User: A phenylalanine sits on one helix of my target, a UspA-like universal stress protein from Salinarchaeum, and a 63-residue minibinder is modelled against it.

Target: MSYLVPFDDSPLSRTALRRAGEFGRVMDERVVALVVVPPSTDYAREKGWIDPGEPYDADRIERGLRAAAREIAPDAEVRVETTEETDYRASMTTDVVRRIRQVAGDLEASVLFIGTANAGSVVTPVASVGSPVSDDPQYDVHLVRHADEDLAD

Starting binder: MEEEIKRLYDELLEKMREAKRNGKSKREIHRIYLAFQREFQKEYPYYDSARHFNFADMMRKIQ

Predicted starting complex, target first:
Amino acid sequence: MSYLVPFDDSPLSRTALRRAGEFGRVMDERVVALVVVPPSTDYAREKGWIDPGEPYDADRIERGLRAAAREIAPDAEVRVETTEETDYRASMTTDVVRRIRQVAGDLEASVLFIGTANAGSVVTPVASVGSPVSDDPQYDVHLVRHADEDLAD
Amino acid sequence: MEEEIKRLYDELLEKMREAKRNGKSKREIHRIYLAFQREFQKEYPYYDSARHFNFADMMRKIQ
Repeated sequence: MSYLVPFDDSPLSRTALRRAGEFGRVMDERVVALVVVPPSTDYAREKGWIDPGEPYDADRIERGLRAAAREIAPDAEVRVETTEETDYRASMTTDVVRRIRQVAGDLEASVLFIGTANAGSVVTPVASVGSPVSDDPQYDVHLVRHADEDLAD
Repeated sequence: MEEEIKRLYDELLEKMREAKRNGKSKREIHRIYLAFQREFQKEYPYYDSARHFNFADMMRKIQ
């Protein structure tokens, strides 16, 4: 079992990763920081991973995000995933959320630590069967709504 | 409002202590905390629940 932390280096995601590291030590749980890097320059710019005018470089982005995650939680495993290309920008968020849920299932994560004011799509379990017993929650959610002051850059 | 936060803290801590005395697992105790946190965040959205109710600190207190 492990704690899973979707991480994009935002203040809330940094705080979520710190919390998971603190709780993981007390609970003897492995912590996995999950970094999803879709093949999209616009997405990377919106996340602040690259500066305006800077070319998209997936390896450079990945190295930077790994370093940021390890600075916050040195004992955490960092897992980097991508999404498939999409024809429409509106589906990029959906693809990222789907990847997070897939990894949570693959790892049999016990708790997701989510740093967002609105985590509705990630916290809602996906029904896998059409029978009346289909709602089997896969994980618990620790919702981080406030960034620690020293991480609020 | 500070007295209400203190009262809620003491109530949560006692629930966690009781669960431990009754042989509940650390994960079950964590779920008690998470249920409380969800209710606190709904009722007091402008207060930082992790600042007032730090789970790791509280787990150390019930050891």

What surrounds that phenylalanine?

Expert: It is the target's Phe23, sharing a helix with Arg19, Glu22, Val26 and Met27. Nearby strands carry Tyr3, Val111 and Asp140 through Val144, followed by Arg145 and His146 in a loop. The binder meets them with its second and third helices and the connecting loop. All structures and outcomes here are computed, and none has been checked by experiment.

User: The binder's Gln41, in helix 2, hydrogen-bonds to the target's Leu143 backbone and rests against Arg145, while its loop residue Tyr47 grazes His146. What about glutamine 41 to arginine with tyrosine 47 to glutamine?

Expert: That mutant ranks worse, so the start remains the working design. Arg41 keeps the backbone bond but puts a positive charge beside the target's Arg145, and hydrogen bonds to Tyr3, His142 and His146 disappear elsewhere. Repulsion is plausible, though Gln47, still grazing His146, may share the blame.

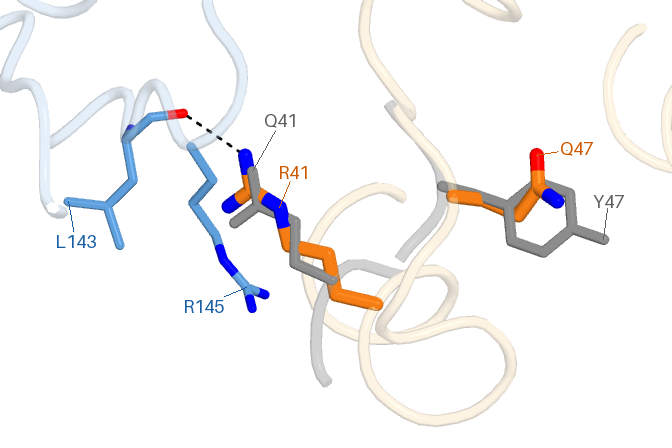
Glutamine 41 to arginine and tyrosine 47 to glutamine, with old side chains gray, new ones orange, and the target's Leu143 and Arg145 blue. Throughout, dashed lines are the polar contacts of just the one model drawn; the text goes by what most predictions agree on, which may be fewer bonds.

User: And arginine 17 to leucine, in helix 1, where the binder makes no lasting contact?

Expert: The prediction hardly moves, and the mutation is not kept. Leucine also stays clear of the target, which probably explains the indifference.

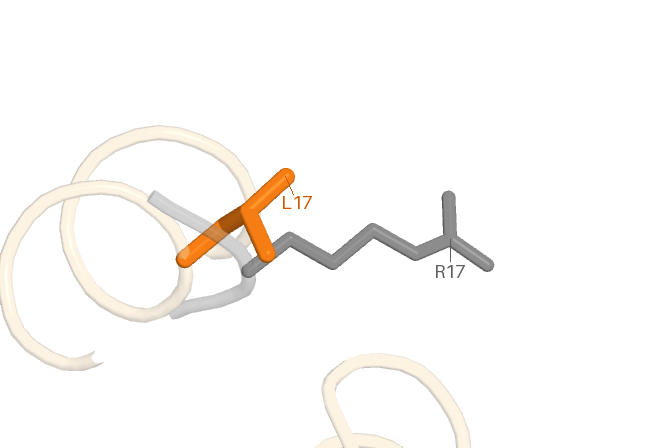
Arginine 17 to leucine, with no target residue near enough to draw.

User: The binder's Leu34, in helix 2, lies against the target's Asp140 and His142. What does leucine 34 to glycine do?

Expert: Predicted binding is much weaker, with no reliable placement of the binder. Glycine removes the side chain covering that strand and tends to loosen helices; either could matter.

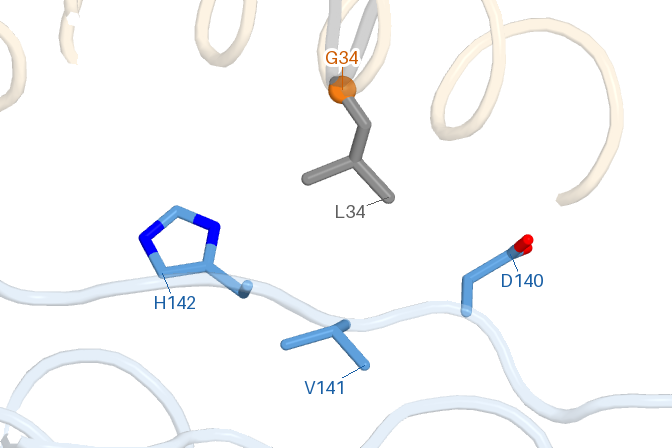
Leucine 34 to glycine, beside the target's Asp140, Val141 and His142.

User: Suppose leucine 34 to lysine comes with tyrosine 47 to leucine and alanine 56 to aspartate. The binder's Ala56, in helix 3, touches the target's Phe23.

Expert: This mutant comes out far behind in the prediction, again without a trustworthy pose. Burying new charges at two nonpolar positions is probably costly, but the three mutations cannot be separated.

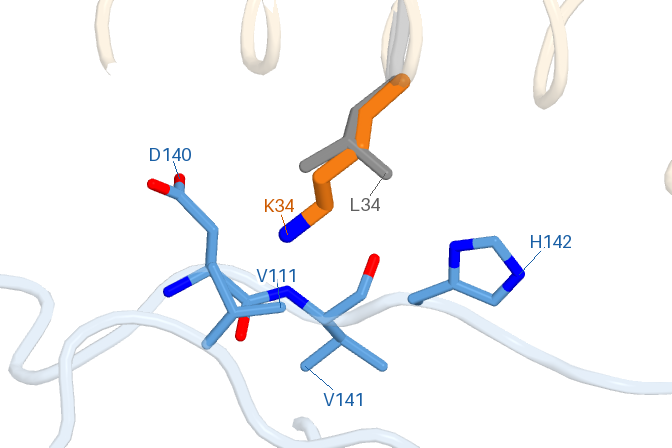
Leucine 34 to lysine, overlaid on the earlier pose near the target's Val111, Asp140 and His142.

User: How about arginine 38 to leucine, a helix 2 position with no stable target contact?

Expert: It ranks about level and is left out. Leu38 finds no partner, and although the binder's Leu34 now reaches the target's Val111, that brings no evident benefit.

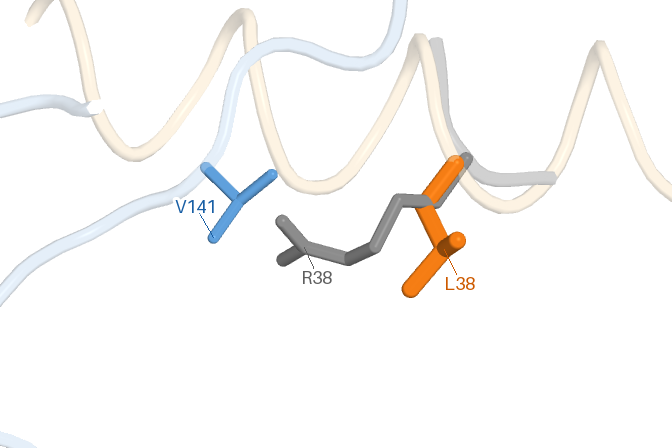
Arginine 38 to leucine, near the target's Val141.

User: The binder's loop residue Ala50 just brushes the target's Arg19. What happens with alanine 50 to tryptophan?

Expert: It is expected to hurt badly, and the binder's position becomes uncertain. The large ring system probably cannot fit between the loop and the target.

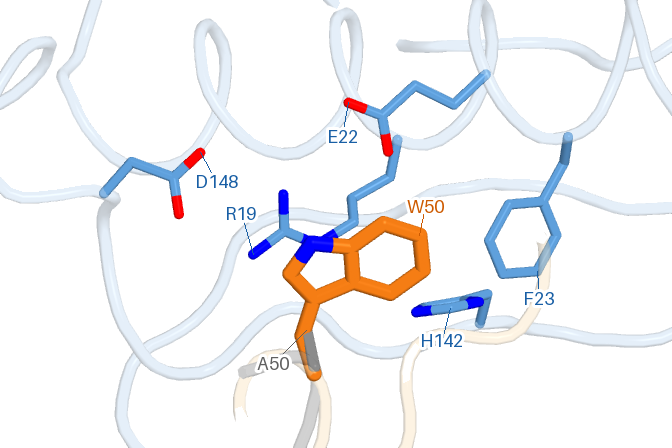
Alanine 50 to tryptophan, among the target's Arg19, Glu22, Phe23, His142 and Asp148.

User: Take tyrosine 33 to asparagine with phenylalanine 55 to glutamine. The binder's Tyr33, in helix 2, skims the target's His142; Phe55, in helix 3, presses on Phe23 and Met27.

Expert: The pair is far inferior by the score and yields no dependable complex. Replacing both rings with polar amides likely strips cover from the target's hydrophobic patch, and may weaken the binder's own core.

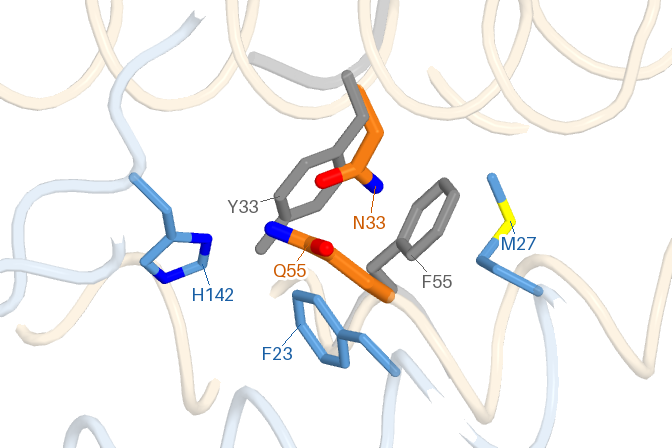
Tyrosine 33 to asparagine and phenylalanine 55 to glutamine, superimposed on the earlier pose by the target's Phe23, Met27 and His142.

User: In helix 2, the binder's His30 hydrogen-bonds to the target's Tyr3 and contacts both that ring and Met27. What about histidine 30 to leucine?

Expert: Predicted binding is much stronger, and this becomes the working design. Leu30 gives up the hydrogen bond and nestles against the target's Phe23 and Met27, while the binder's Tyr33 also gains Phe23. A compact nonpolar side chain seems to suit this greasy spot better than a polar ring.

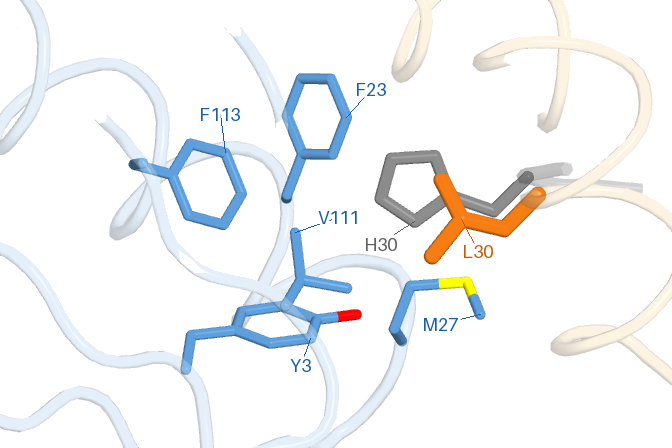
Histidine 30 to leucine, facing the target's Tyr3, Phe23, Met27, Val111 and Phe113.

User: The binder's Pro45, in the loop, has a backbone hydrogen bond to the target's His146, and Ala56 now only skims Val26. How do proline 45 to serine and alanine 56 to phenylalanine fare?

Expert: They rank far worse and are dropped. Phe56 contacts the target's Glu22, Phe23 and Val26, but Ser45 loses the backbone bond, and the binder's Tyr33 and Met59 slip off Phe23 and Val26, respectively. The ring may wedge the helices off the target, or serine may slacken the loop.

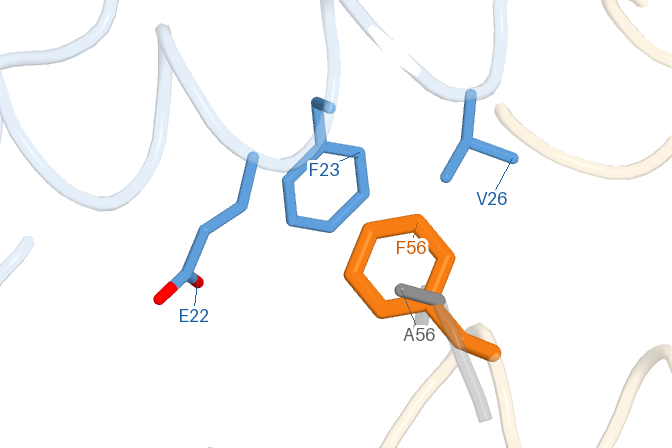
Alanine 56 to phenylalanine, against the target's Glu22, Phe23 and Val26.

User: What of arginine 31 to leucine with arginine 38 to glutamate? The binder's Arg31, in helix 2, forms a salt bridge with the target's Asp140, and Arg38 now brushes Val141.

Expert: The working design stays ahead in the prediction. Leu31 scarcely reaches the target's Asp140, Glu38 only skims Val126 and Ala127, and the binder's Leu34 also leaves Asp140. The missing salt bridge is a likely cause, though this pair doesn't isolate it.

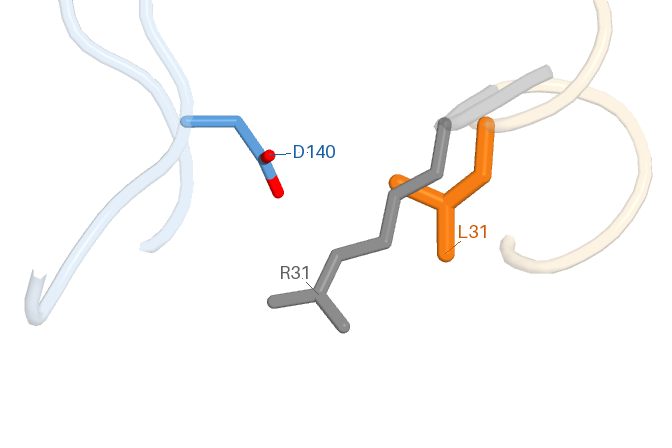
Arginine 31 to leucine, beside the target's Asp140.

User: And glutamine 41 to glutamate, where the binder meets the target's Leu143 backbone and Arg145?

Expert: Predicted binding is essentially unchanged, so glutamine stays. Glu41 forms a salt bridge with the target's Arg145 but loses the backbone hydrogen bond, apparently an even trade.

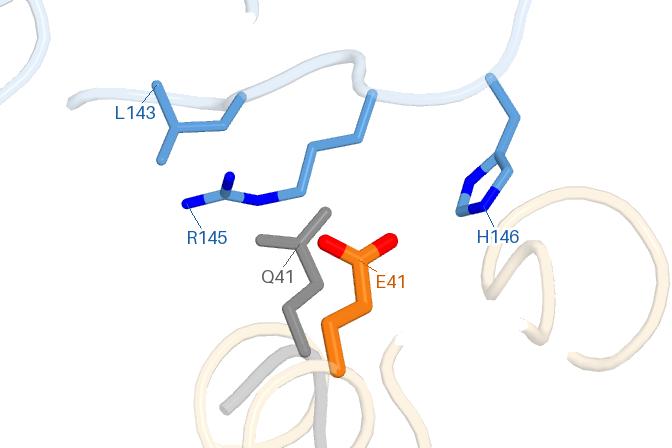
Glutamine 41 to glutamate, near the target's Leu143, Arg145 and His146.

User: What does arginine 31 to asparagine do alone, at the bridge to the target's Asp140?

Expert: It ranks worse and is set aside. Short, neutral Asn31 hardly reaches Asp140, and the binder's Pro45 loses its bond to the target's His146. This suggests arginine's reach and charge matter here.

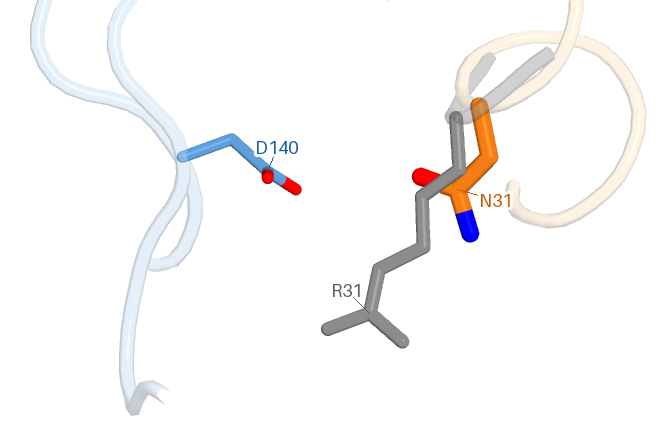
Arginine 31 to asparagine, opposite the target's Asp140.

User: And phenylalanine 55 to asparagine, changing the ring that rests on the target's Phe23 and Met27?

Expert: That is expected to hurt, so phenylalanine remains. Asn55 retains only a glancing contact with Phe23, and the binder's Lys26 lets go of the target's Val26 and Met27. A new salt bridge from the binder's Arg51 to Glu149 apparently cannot replace the hydrophobic packing.

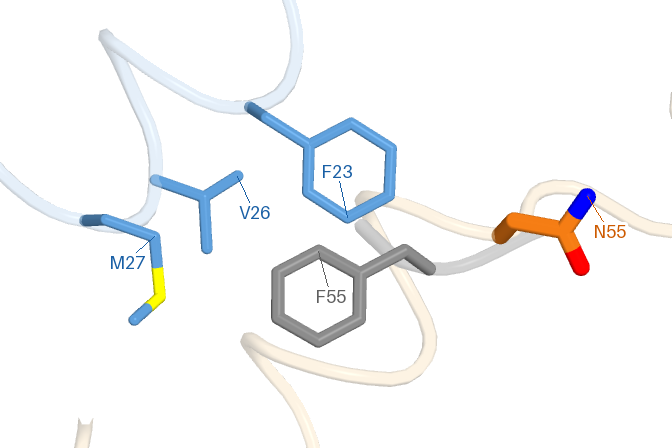
Phenylalanine 55 to asparagine, by the target's Phe23, Val26 and Met27.

User: Consider tyrosine 46 to glutamate, tyrosine 47 to lysine and alanine 56 to proline. In the binder's loop, Tyr46 grazes the target's His146 and Tyr47 now bonds to it through the backbone; Ala56 skims Val26.

Expert: This mutant is superior by the score, and all three mutations enter the working design. Pro56 fits against the target's Glu22, Phe23 and Val26, and the binder's Leu34 gains Val111. The backbone bonding to His146 shifts from the binder's residues 45 and 47 to Glu46. Proline's small ring may fill the space without crowding it, but no single mutation can take the credit.

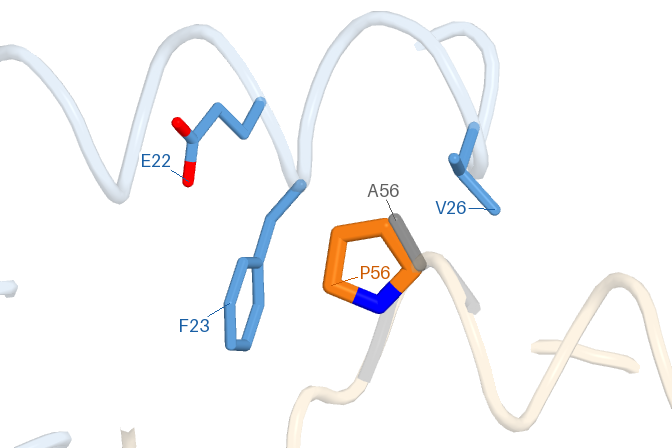
Alanine 56 to proline, against the target's Glu22, Phe23 and Val26.

User: The binder's Leu30 sits on the target's Phe23 and Met27, and Arg31 pairs with Asp140. What about leucine 30 to phenylalanine with arginine 31 to leucine?

Expert: Predicted binding is far weaker, so neither is kept. Phe30 additionally touches the target's Tyr3 and Val111, but Leu31 meets Asp140 without a salt bridge, and the binder's Leu34 loses Asp140. More contact need not mean a better fit.

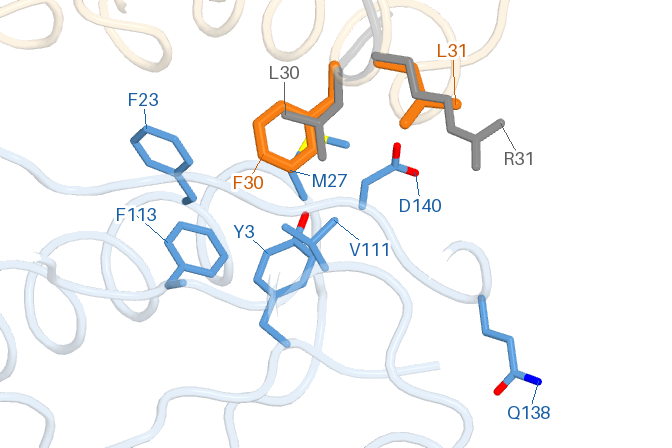
Leucine 30 to phenylalanine and arginine 31 to leucine, near the target's Tyr3, Phe23, Met27, Val111 and Asp140.

User: At those same positions, how about leucine 30 to tyrosine with arginine 31 to histidine?

Expert: They come out far behind in the prediction. Tyr30 lies on the target's Tyr3, Phe23 and Met27 and hydrogen-bonds to His142, while His31 hydrogen-bonds to Asp140. Those bonds seem not to offset the lost charge pair or the added bulk.

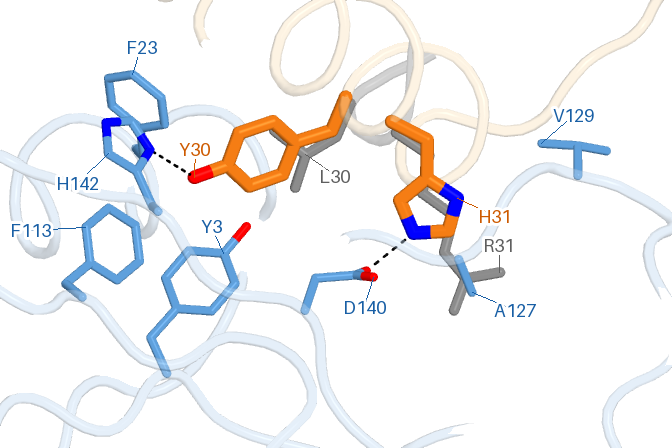
Leucine 30 to tyrosine and arginine 31 to histidine, near the target's Tyr3, Phe23, Asp140 and His142.

User: And leucine 30 to phenylalanine with arginine 31 to lysine, plus glutamine 41 to glutamate beside the target's Leu143 and Arg145?

Expert: This ranks far worse too, leaving the working design unchanged. Phe30 extends to the target's Val111 and Phe113, Glu41 pairs with Arg145, and Lys31, though positive, touches Asp140 without a salt bridge. Glu41 alone makes little difference, so suspicion falls on positions 30 and 31. These drops exceed that for Asn31 alone, hinting at crowding by the ring, but neither aromatic appears with Arg31 intact.

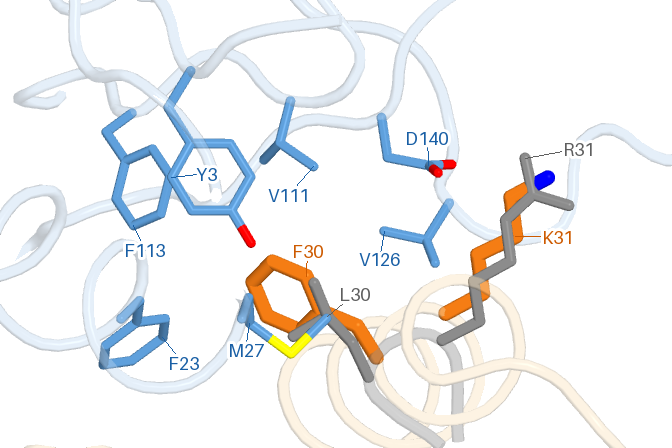
Leucine 30 to phenylalanine and arginine 31 to lysine, near the target's Tyr3, Phe23, Met27, Val111, Phe113 and Asp140.

User: The binder's Gln37, in helix 2, hydrogen-bonds to the target's His142 and the Leu143 backbone, and Ala50 now rests on Arg19. What about glutamine 37 to serine with alanine 50 to aspartate?

Expert: The pair comes out ahead in the prediction and joins the working design. Ser37 only brushes the target's His142, but Asp50 hydrogen-bonds to it and forms a salt bridge with Arg19. The backbone bonds to His146 return to the binder's residues 45 and 47. A small acid seems to suit this spot, and serine may make room for it, though their effects are not separated.

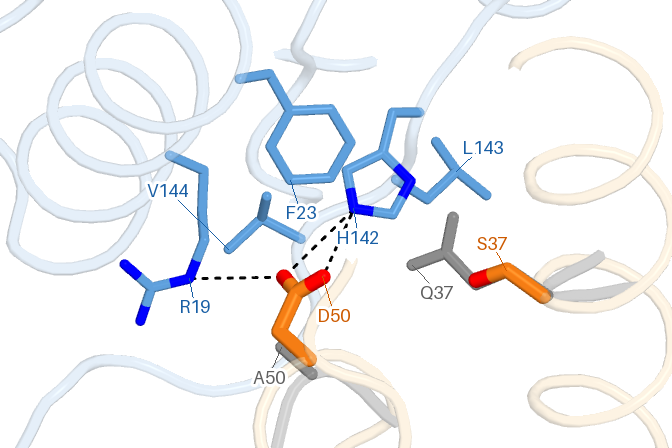
Glutamine 37 to serine and alanine 50 to aspartate, near the target's Arg19, Phe23, His142 and Leu143.

User: Which design is best overall?

Expert: That one, which ranks far better than the start and has a confidently predicted interface. It carries Leu30, Ser37, Glu46, Lys47, Asp50 and Pro56.

Final binder: MEEEIKRLYDELLEKMREAKRNGKSKREILRIYLAFSREFQKEYPEKDSDRHFNFPDMMRKIQ

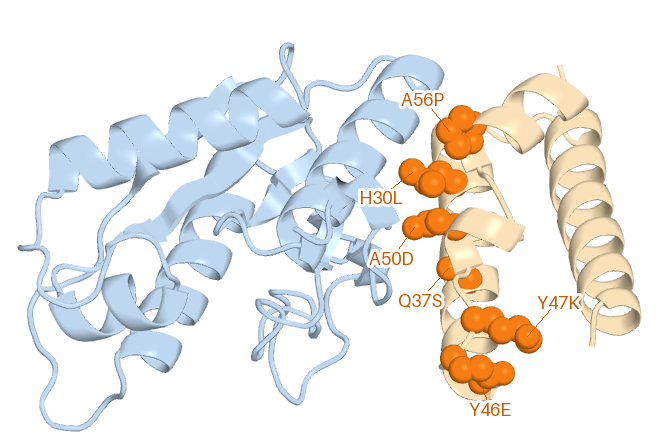
The whole final complex, with the target pale blue, the binder pale orange and side chains that differ from the start as orange spheres.

User: So what does this target want from a binder?

Expert: The predictions favor nonpolar cover over the target's Phe23, Val26 and Met27. On the binder, that means leucine at 30, the clearest single gain, and phenylalanine at 55, supported by Tyr33, Met59 and a compact residue such as proline at 56. The binder's Leu34 should cover the target's Val111, Asp140 and His142.

Around that core, they favor arginine at 31 for the target's Asp140, aspartate at 50 alongside serine at 37 for Arg19 and His142, and glutamine or glutamate at 41 for Arg145, with the loop backbone bonding to His146. Binder positions 17 and 38 tolerate leucine without gain.

They disfavor glycine at 34, tryptophan at 50, a polar amide at 55 and giving up Arg31. On the weaker evidence of combined mutations, they also argue against aromatics at 30, lysine at 34, arginine at 41, and aspartate or phenylalanine at 56.